Biochemist: The target is an archaeal type II toxin-antitoxin system RelE/ParE family toxin.

Target sequence: MYQVELTKLAKQFLKKLSQQNAELILKKVHTLRDNPFPKLKKLKGSKLWRLRIANYRAVIDVIISGKKIRVLRIGHRKNIY

Starting antibody Fv, numbered sequentially along each chain: VH: QVQLVQSGAEVKKPGASVKVSCKGSGYFYDLQFIHWVRQAPGQRLEWIGEIVPIFDLDYYNQKFKGRVTLTVDISASTAYMELSSLRSEDTAVYYCARTNEELIKYRAMDVWGQGTLVTVSS VL: DVVMTQSPLSLPVTPGEPASISCRSSQSGVNSNGINVLNWYLQKPGQSPQLLIYGASNRLSGVPDRFSGSGSGTDFTLKISRVEAEDVGVYYCMQYGQNPETFGQGTKVEIK

Predicted complex (target, then binder):
Amino acid sequence: MYQVELTKLAKQFLKKLSQQNAELILKKVHTLRDNPFPKLKKLKGSKLWRLRIANYRAVIDVIISGKKIRVLRIGHRKNIY
Amino acid sequence: QVQLVQSGAEVKKPGASVKVSCKGSGYFYDLQFIHWVRQAPGQRLEWIGEIVPIFDLDYYNQKFKGRVTLTVDISASTAYMELSSLRSEDTAVYYCARTNEELIKYRAMDVWGQGTLVTVSS
Amino acid sequence: DVVMTQSPLSLPVTPGEPASISCRSSQSGVNSNGINVLNWYLQKPGQSPQLLIYGASNRLSGVPDRFSGSGSGTDFTLKISRVEAEDVGVYYCMQYGQNPETFGQGTKVEIK
Repeated sequence: MYQVELTKLAKQFLKKLSQQNAELILKKVHTLRDNPFPKLKKLKGSKLWRLRIANYRAVIDVIISGKKIRVLRIGHRKNIY
Repeated sequence: QVQLVQSGAEVKKPGASVKVSCKGSGYFYDLQFIHWVRQAPGQRLEWIGEIVPIFDLDYYNQKFKGRVTLTVDISASTAYMELSSLRSEDTAVYYCARTNEELIKYRAMDVWGQGTLVTVSS
Repeated sequence: DVVMTQSPLSLPVTPGEPASISCRSSQSGVNSNGINVLNWYLQKPGQSPQLLIYGASNRLSGVPDRFSGSGSGTDFTLKISRVEAEDVGVYYCMQYGQNPETFGQGTKVEIK
């Protein structure tokens, strides 16, 4: 299984959300532990990945050698750029 | 059977800090919440905050901002609540409680620790 | 903070008779997912609280079917169809729709 961790930026974004919206994101991110790649889309020209969570997006780094997934930041799909 | 076992009663002077532990018999790597709730003598329950152990992600009641720190040791299946700058009105029984993965959308606390009496007196 | 107001605060009952506890929220108790953001707990004498009802109306596994919850919006009710001696204690409603999560004052149910 992959170890999934949140950066400080990702945590800060989650703390601004309603409990219900934060829960939605946490549940989706937790599912990455056992089978991440079908849920991720690779960002063009980058080693990073994107996870879609309703109107939210997470920017994700996958470290295959260490079986680690880092959620680098989270934002609304309109603002993630 | 899932249990939460808390550290023993403490007597503190005003201005000191207290750290209460909450050891779970289950795994902390599942998606769950550990809440902290207190009850002063004869008073209603008061929510202090919560932590998501697998992500080390904490939320707290603004009333306690700057005085409370929630932490977790995943390998020891233990959560901690530290309350600093203690006052006499902080005298209460402090509980930890769990919301399991199935109940997260309800924030329902389905398992409770036995409580830890913290007495703050001169 | 969301204020939860319980009524009555003291409820003496004869064993075998029904009991009804009201909980009113100062703000709507329905979240964006249509969930009533209200739970009920019982604290028996000398014990930690225990969960009875979650999401206003769902009984936790192992809770007797004499307990039922209902309501939505700002008004919620816990009913005990036939009070038994082990039902004595203080009942709390709790909202979790807004931070901080808040509890009602408690309703002390006791045998008269």

Structural biologist: All the structures and binding effects we discuss are computed predictions, not measurements.

Biochemist: The first round pairs VL Y96G with VL G97L, in CDR-L3. How does it fare?

Structural biologist: It outperforms the starting design in silico and becomes the reference, the best design so far, on which the next variant is built. VL Tyr96 only grazes target Gln19, as does the glycine replacing it. VL Gly97 has no consistent target contact, while leucine just reaches Gln19. Moving bulk along by one position may suit the loop, but these faint contacts explain little, and neither substitution can take the credit alone.

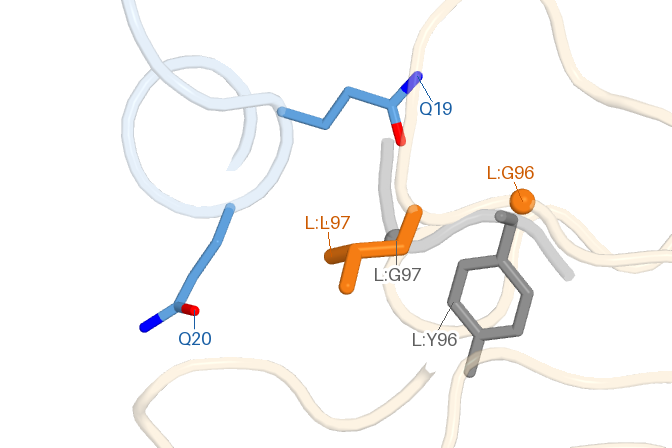
VL Y96G and G97L near target Gln19 and Gln20, with old side chains in gray, new ones in orange and target residues in blue. Here and below, any dashes link polar atoms that lie close in one sampled model; only those that persist from model to model count as bonds in the text.

Biochemist: What happens with VH F55M, in CDR-H2?

Structural biologist: A large predicted loss. VH Phe55 lies against target Val4 and Leu6 on a strand, and Leu26, Val29 and His30 on a helix. Methionine keeps Val4, Leu6 and His30 but gives up Leu26 and Val29, and a backbone hydrogen bond between VH Tyr29 and target His30 also disappears. The broad ring probably spans this mostly hydrophobic patch in a way a slender, flexible chain cannot.

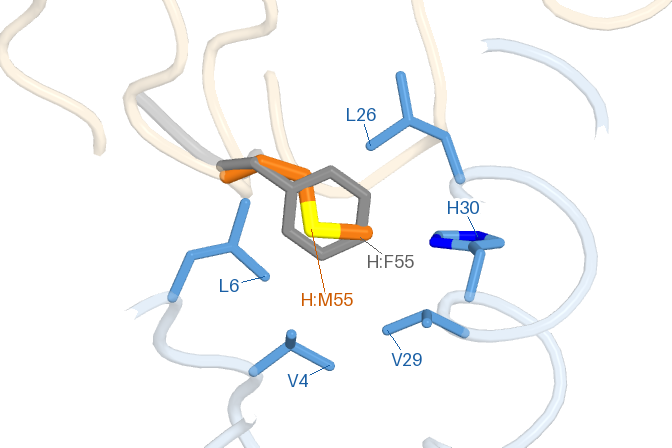
VH F55M with target Val4, Leu6, Leu26, Val29 and His30.

Biochemist: And VH V52N, in the same loop?

Structural biologist: It underperforms the reference by a wide margin in silico. VH Val52 has no persistent contact with the target, and the asparagine variant cannot be placed reliably, so contacts don't explain the result. The valine may support the loop's shape, a job a polar amide could do poorly.

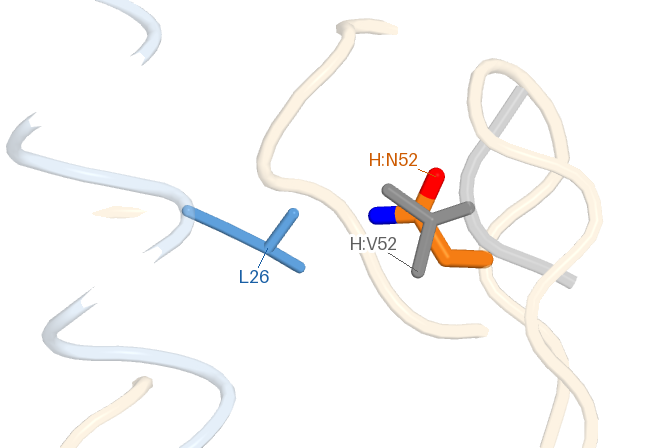
VH V52N shown with target Leu26.

Biochemist: Over in CDR-H1, what does VH L31F do?

Structural biologist: It gives a predicted loss, so leucine stays. VH Leu31 rests against target Lys27 and His30, and phenylalanine keeps both while adding Leu26. Touching more of the target doesn't necessarily improve a design, and the contacts leave the cause of this loss unclear.

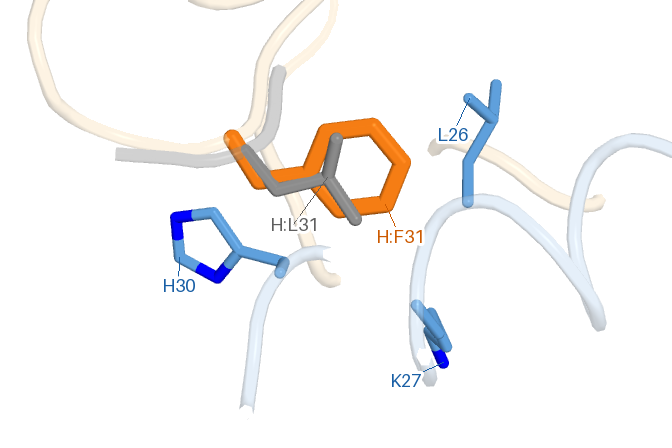
VH L31F beside target Leu26, Lys27 and His30.

Biochemist: Suppose VH L31F comes together with VH F55L?

Structural biologist: Then the predicted loss is large. In the reference, VH Leu31 and Phe55 both meet target His30, with Phe55 also covering the hydrophobic patch. The variant has no dependable binding arrangement to compare. Since L31F alone costs less, losing the ring at VH 55 probably adds to the damage, in keeping with the methionine result.

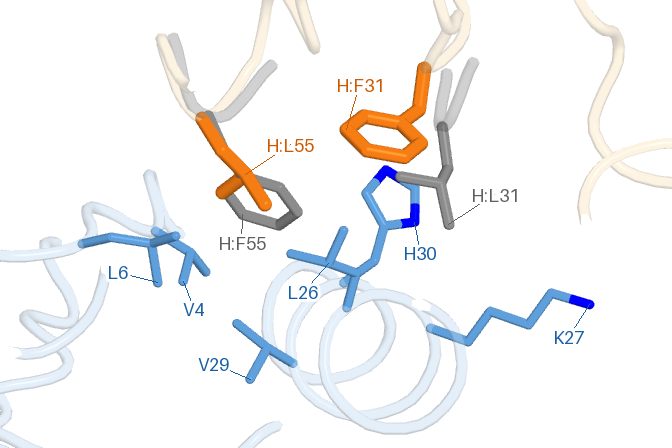
VH F55L and L31F laid onto the earlier design's pose, with target Val4, Leu6, Leu26, Lys27, Val29 and His30.

Biochemist: How does the round with VH L57V turn out?

Structural biologist: That variant underperforms badly in silico. VH Leu57, in CDR-H2, nestles against target Lys11, Lys15 and Leu26, whereas valine reaches only Lys11. VH Asp58 also loses its backbone hydrogen bond to target Lys15, and a new contact between VH Phe33 and target Glu23 doesn't compensate. Lysines offer long hydrocarbon stems for packing, and valine seems too short to bridge them and Leu26.

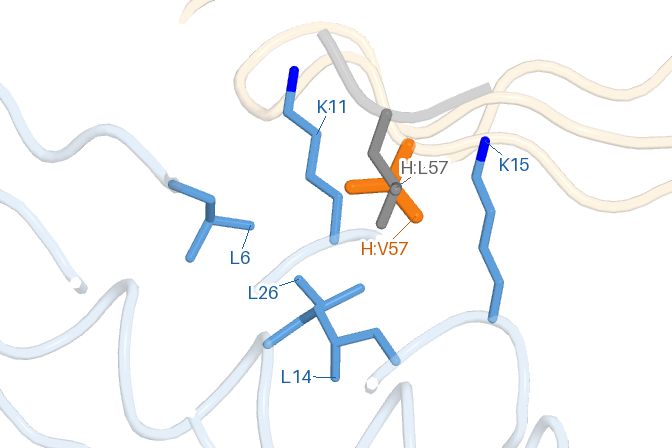
VH L57V among target Leu6, Lys11, Leu14, Lys15 and Leu26.

Biochemist: What about VH I104E, in CDR-H3?

Structural biologist: It brings a large predicted loss. VH Ile104 sits against target Glu23, and the glutamate variant yields no trustworthy model of the complex. A reasonable inference is that it trades nonpolar packing for repulsion between two negative charges.

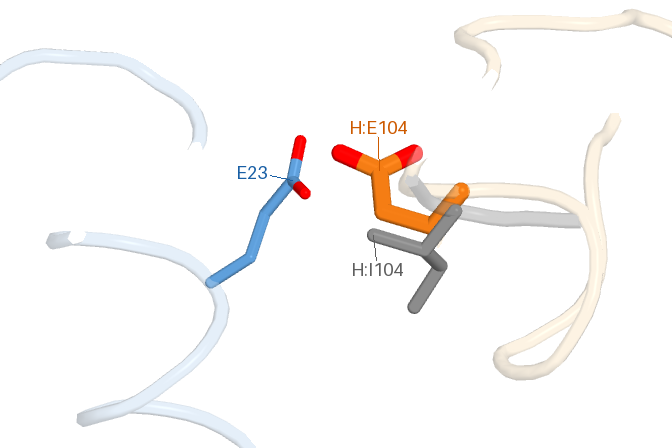
VH I104E laid onto the earlier design's pose, beside target Glu23.

Biochemist: Back in CDR-H1, how does VH L31V compare?

Structural biologist: It falls far short of the reference in silico. VH Leu31 contacts target Lys27 and His30, but valine retains only His30, and VH Ile54 loses its own contact with that histidine. The shorter side chain, branched close to the backbone, may both reach less of the helix and disturb its neighbours.

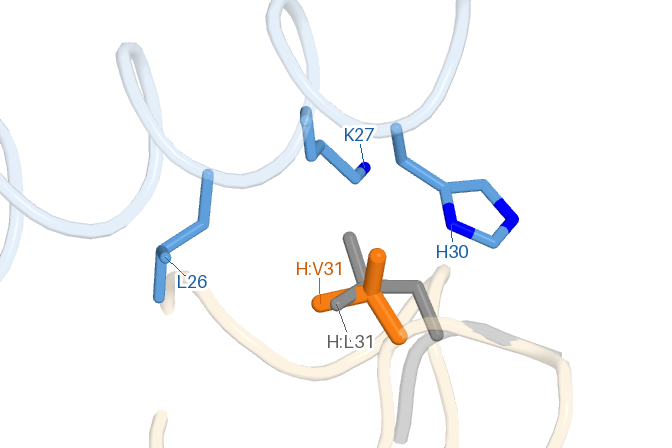
VH L31V with target Leu26, Lys27 and His30.

Biochemist: The next round combines VH D30E and VL S32D. What is the result?

Structural biologist: A predicted loss, and neither is kept. VH 30 only brushes target His30, whether aspartate or glutamate. In CDR-L1, VL Ser32 hydrogen-bonds to target Gln20, including through the backbone, and aspartate preserves that bonding while adding some packing. These contacts don't account for the loss, and I can't assign it to either substitution.

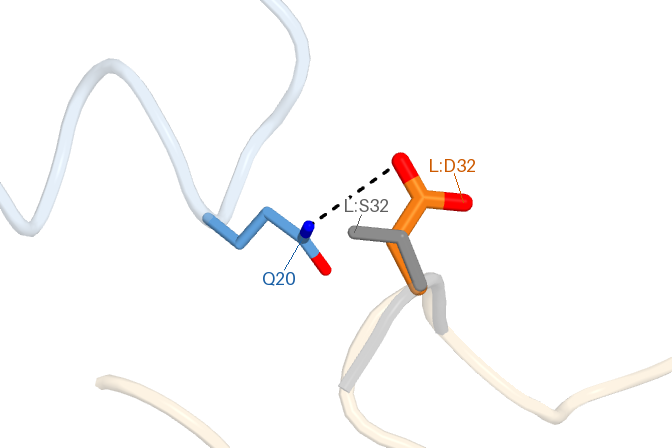
VL S32D next to target Gln20.

Biochemist: And VH R107L, in CDR-H3?

Structural biologist: In silico it underperforms heavily. VH Arg107 leans on target Gln19, and so does leucine, so that contact offers no explanation. Target Glu23 lies a helical turn from Gln19, however, and arginine's positive charge may suit that acidic neighbourhood.

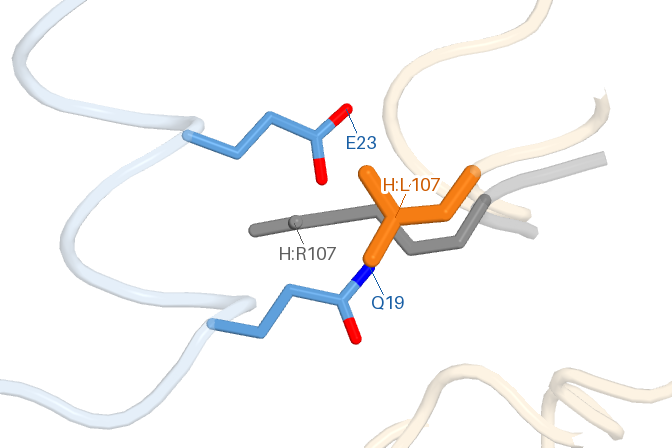
VH R107L with target Gln19 and Glu23.

Biochemist: What comes of VL E101H, in CDR-L3?

Structural biologist: A predicted gain, and this variant becomes the reference. VL Glu101 makes no lasting target contact, while histidine lightly touches target Gln19. The gain belongs to this substitution, though so faint a contact hardly explains it. Removing a negative charge near the target helix carrying Glu23 might contribute.

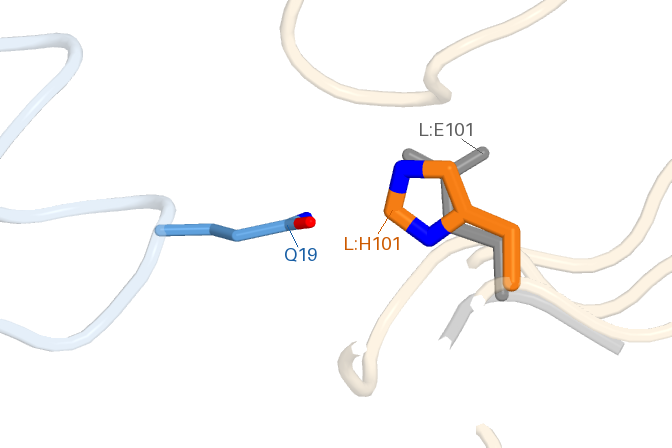
VL E101H near target Gln19.

Biochemist: How do VH F55E and VH D58S do together?

Structural biologist: They produce a large predicted loss. In the reference, VH Phe55 covers the hydrophobic patch, and VH Asp58 makes a salt bridge and a backbone hydrogen bond with target Lys15. The variant's placement is too uncertain to read contacts from. Putting a charge on that patch and removing the lysine's charged partner could both hurt, but their shares can't be separated.

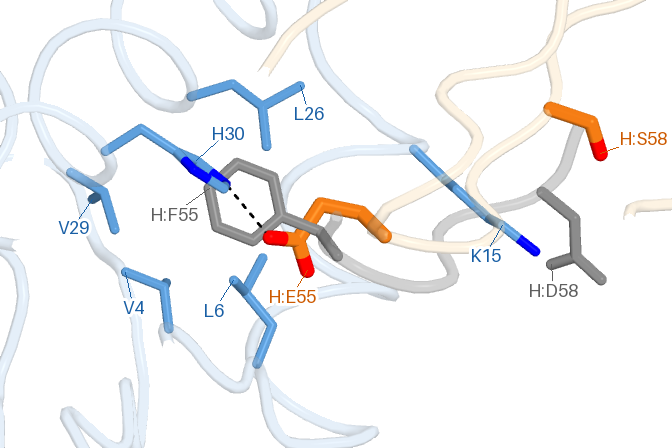
VH F55E and D58S with target Val4, Leu6, Lys15, Leu26, Val29 and His30.

Biochemist: What about VH F33M with VH L57T?

Structural biologist: The pair greatly underperforms in silico. VH Phe33 only skims target Leu26, while VH Leu57 fits against Lys11, Lys15 and Leu26. No reliable complex emerges for the variant. Threonine is short and branched like valine, so it may have the same trouble at VH 57, though the methionine could matter too.

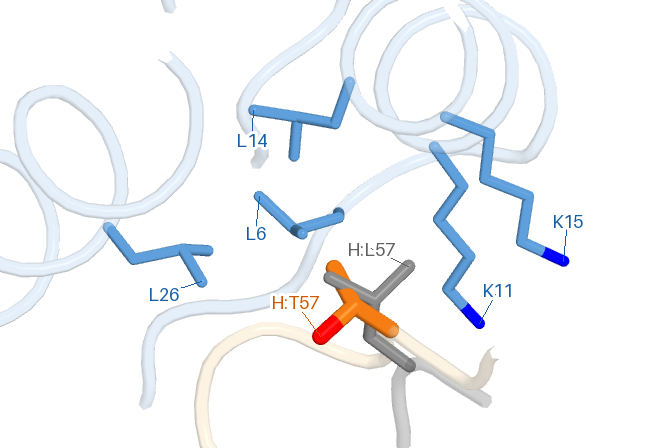
VH L57T laid onto the earlier design's pose, with target Leu6, Lys11, Leu14, Lys15 and Leu26.

Biochemist: Next come VH R107Y and VL N31L. Where do they land?

Structural biologist: Far below the reference, a large predicted loss. Tyrosine at VH 107 keeps the contact with target Gln19, and VL Leu31 presses against target Gln20, which asparagine hardly reaches. VL His101 gains a hydrogen bond to Gln19, while VL Asn33 loses one to Gln20. Both replacements for VH Arg107 remove its charge, a possible common cause, although tyrosine's effect isn't isolated here.

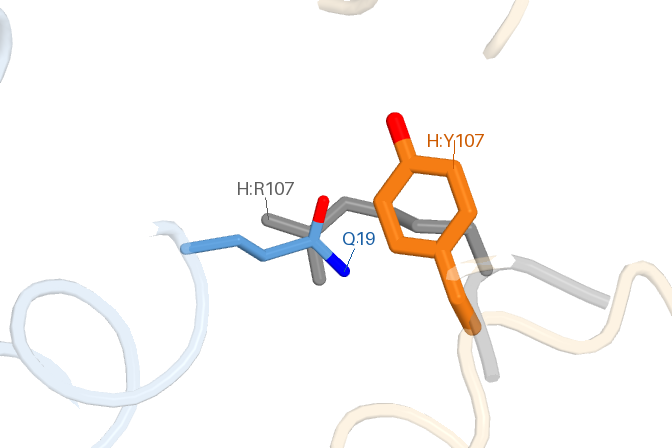
VH R107Y beside target Gln19.

Biochemist: What does VH D30T do?

Structural biologist: It comes out about level in silico, so the reference keeps aspartate. Both side chains merely graze target His30, suggesting that this position sits at the interface's edge and doesn't need a negative charge.

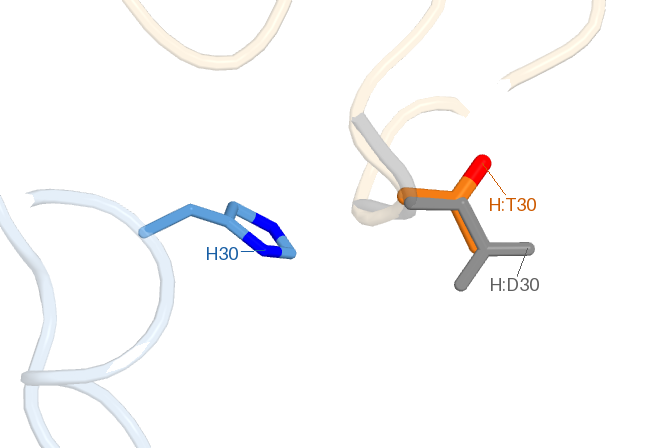
VH D30T near target His30.

Biochemist: And the round with VH I54V and VL N99K?

Structural biologist: That pair outperforms the reference in silico, and both substitutions carry forward. Valine at VH 54 maintains isoleucine's contact with target His30. VL Asn99 has no stable target contact, whereas the longer lysine reaches target Gln19 with a hydrogen bond. That bond is a plausible contributor, but neither substitution appears alone, so the credit stays with the pair.

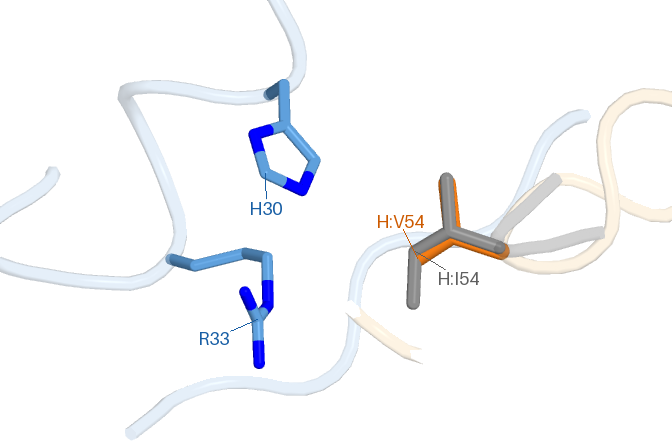
VH I54V with target His30 and Arg33.

Biochemist: On that background, how do VH L31F and VL L97F fare?

Structural biologist: The prediction is essentially a tie, and the reference stands. Phenylalanine at VH 31 keeps leucine's packing against target Lys27 and His30 and its backbone hydrogen bond to His30, again adding Leu26. VL 97 only brushes target Gln19 with either residue. Since L31F alone gives a predicted loss on the earlier reference, either its partner or the changed background may offset the cost.

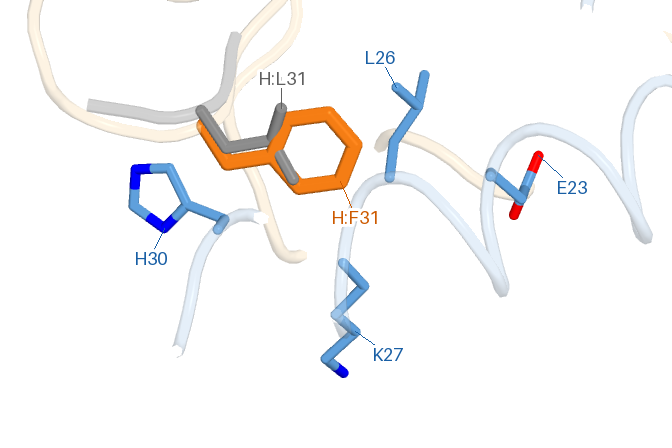
VH L31F with target Glu23, Leu26, Lys27 and His30.

Biochemist: What happens with VH L31Q plus VH Y59E?

Structural biologist: The variant underperforms sharply in silico. Glutamine at VH 31 still touches target His30 but loses the backbone hydrogen bond to it and the packing against Lys27. Glutamate at VH 59 lies against target Lys15 as tyrosine does, with no salt bridge appearing. The hydrogen bonds from VH Tyr29 to target His30 and VL Lys99 to target Gln19 vanish too, suggesting that the pair unsettles the wider interface.

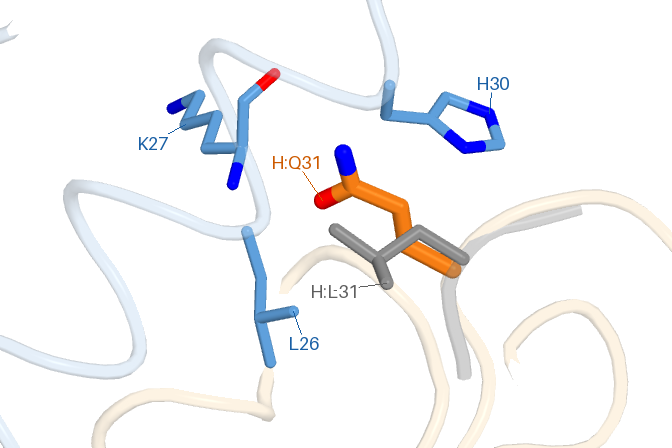
VH L31Q beside target Leu26, Lys27 and His30.

Biochemist: Which design ranks best overall?

Structural biologist: The one carrying VH I54V with VL Y96G, G97L, N99K and E101H. It far outperforms the start in silico, and its interface is modelled with confidence.

Its sequence: VH: QVQLVQSGAEVKKPGASVKVSCKGSGYFYDLQFIHWVRQAPGQRLEWIGEIVPVFDLDYYNQKFKGRVTLTVDISASTAYMELSSLRSEDTAVYYCARTNEELIKYRAMDVWGQGTLVTVSS VL: DVVMTQSPLSLPVTPGEPASISCRSSQSGVNSNGINVLNWYLQKPGQSPQLLIYGASNRLSGVPDRFSGSGSGTDFTLKISRVEAEDVGVYYCMQGLQKPHTFGQGTKVEIK

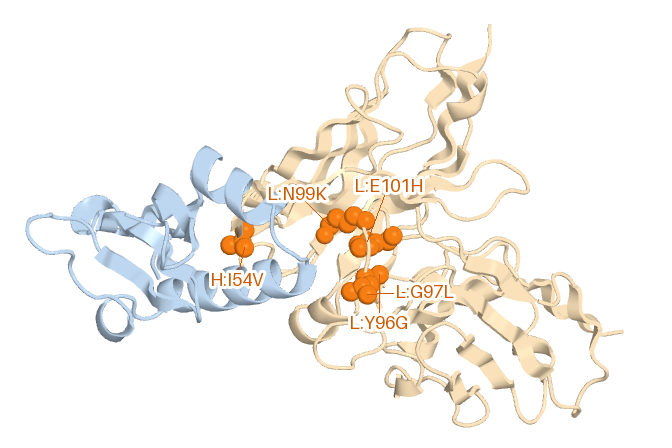
The whole final complex, with the target in pale blue, the binder in pale orange and side chains that differ from the start as orange spheres.

Biochemist: So what does this target want from a binder?

Structural biologist: The predictions favor a hydrophobic centre. That means an aromatic ring, VH Phe55, across target Val4, Leu6, Leu26, Val29 and His30, and the reach of VH Leu57 against target Lys11, Lys15 and Leu26. Leucine suits VH 31 beside target Lys27 and His30, with phenylalanine tolerated in one combination, while valine suffices at VH 54.

Around that centre, they favor complementary charges and hydrogen bonds. In the final model, VH Asp56 and Asp58 form salt bridges with target Lys11 and Lys15, respectively. VH Arg107 pairs with target Glu23, against which VH Ile104 packs. VH Tyr27 and Tyr29 meet target Arg33, though no round varies them. VL Ser32 and Asn33 hydrogen-bond to target Gln20, and VL Lys99 and the VL Gly96 backbone to target Gln19. Every predicted gain includes a CDR-L3 substitution near that glutamine.

The predictions argue against giving up the ring at VH 55, shortening the leucines at VH 31 and 57, putting an acid at VH 104 or replacing VH Arg107 with an uncharged residue. They also favor keeping valine over asparagine at VH 52, even though it makes no steady contact with the target.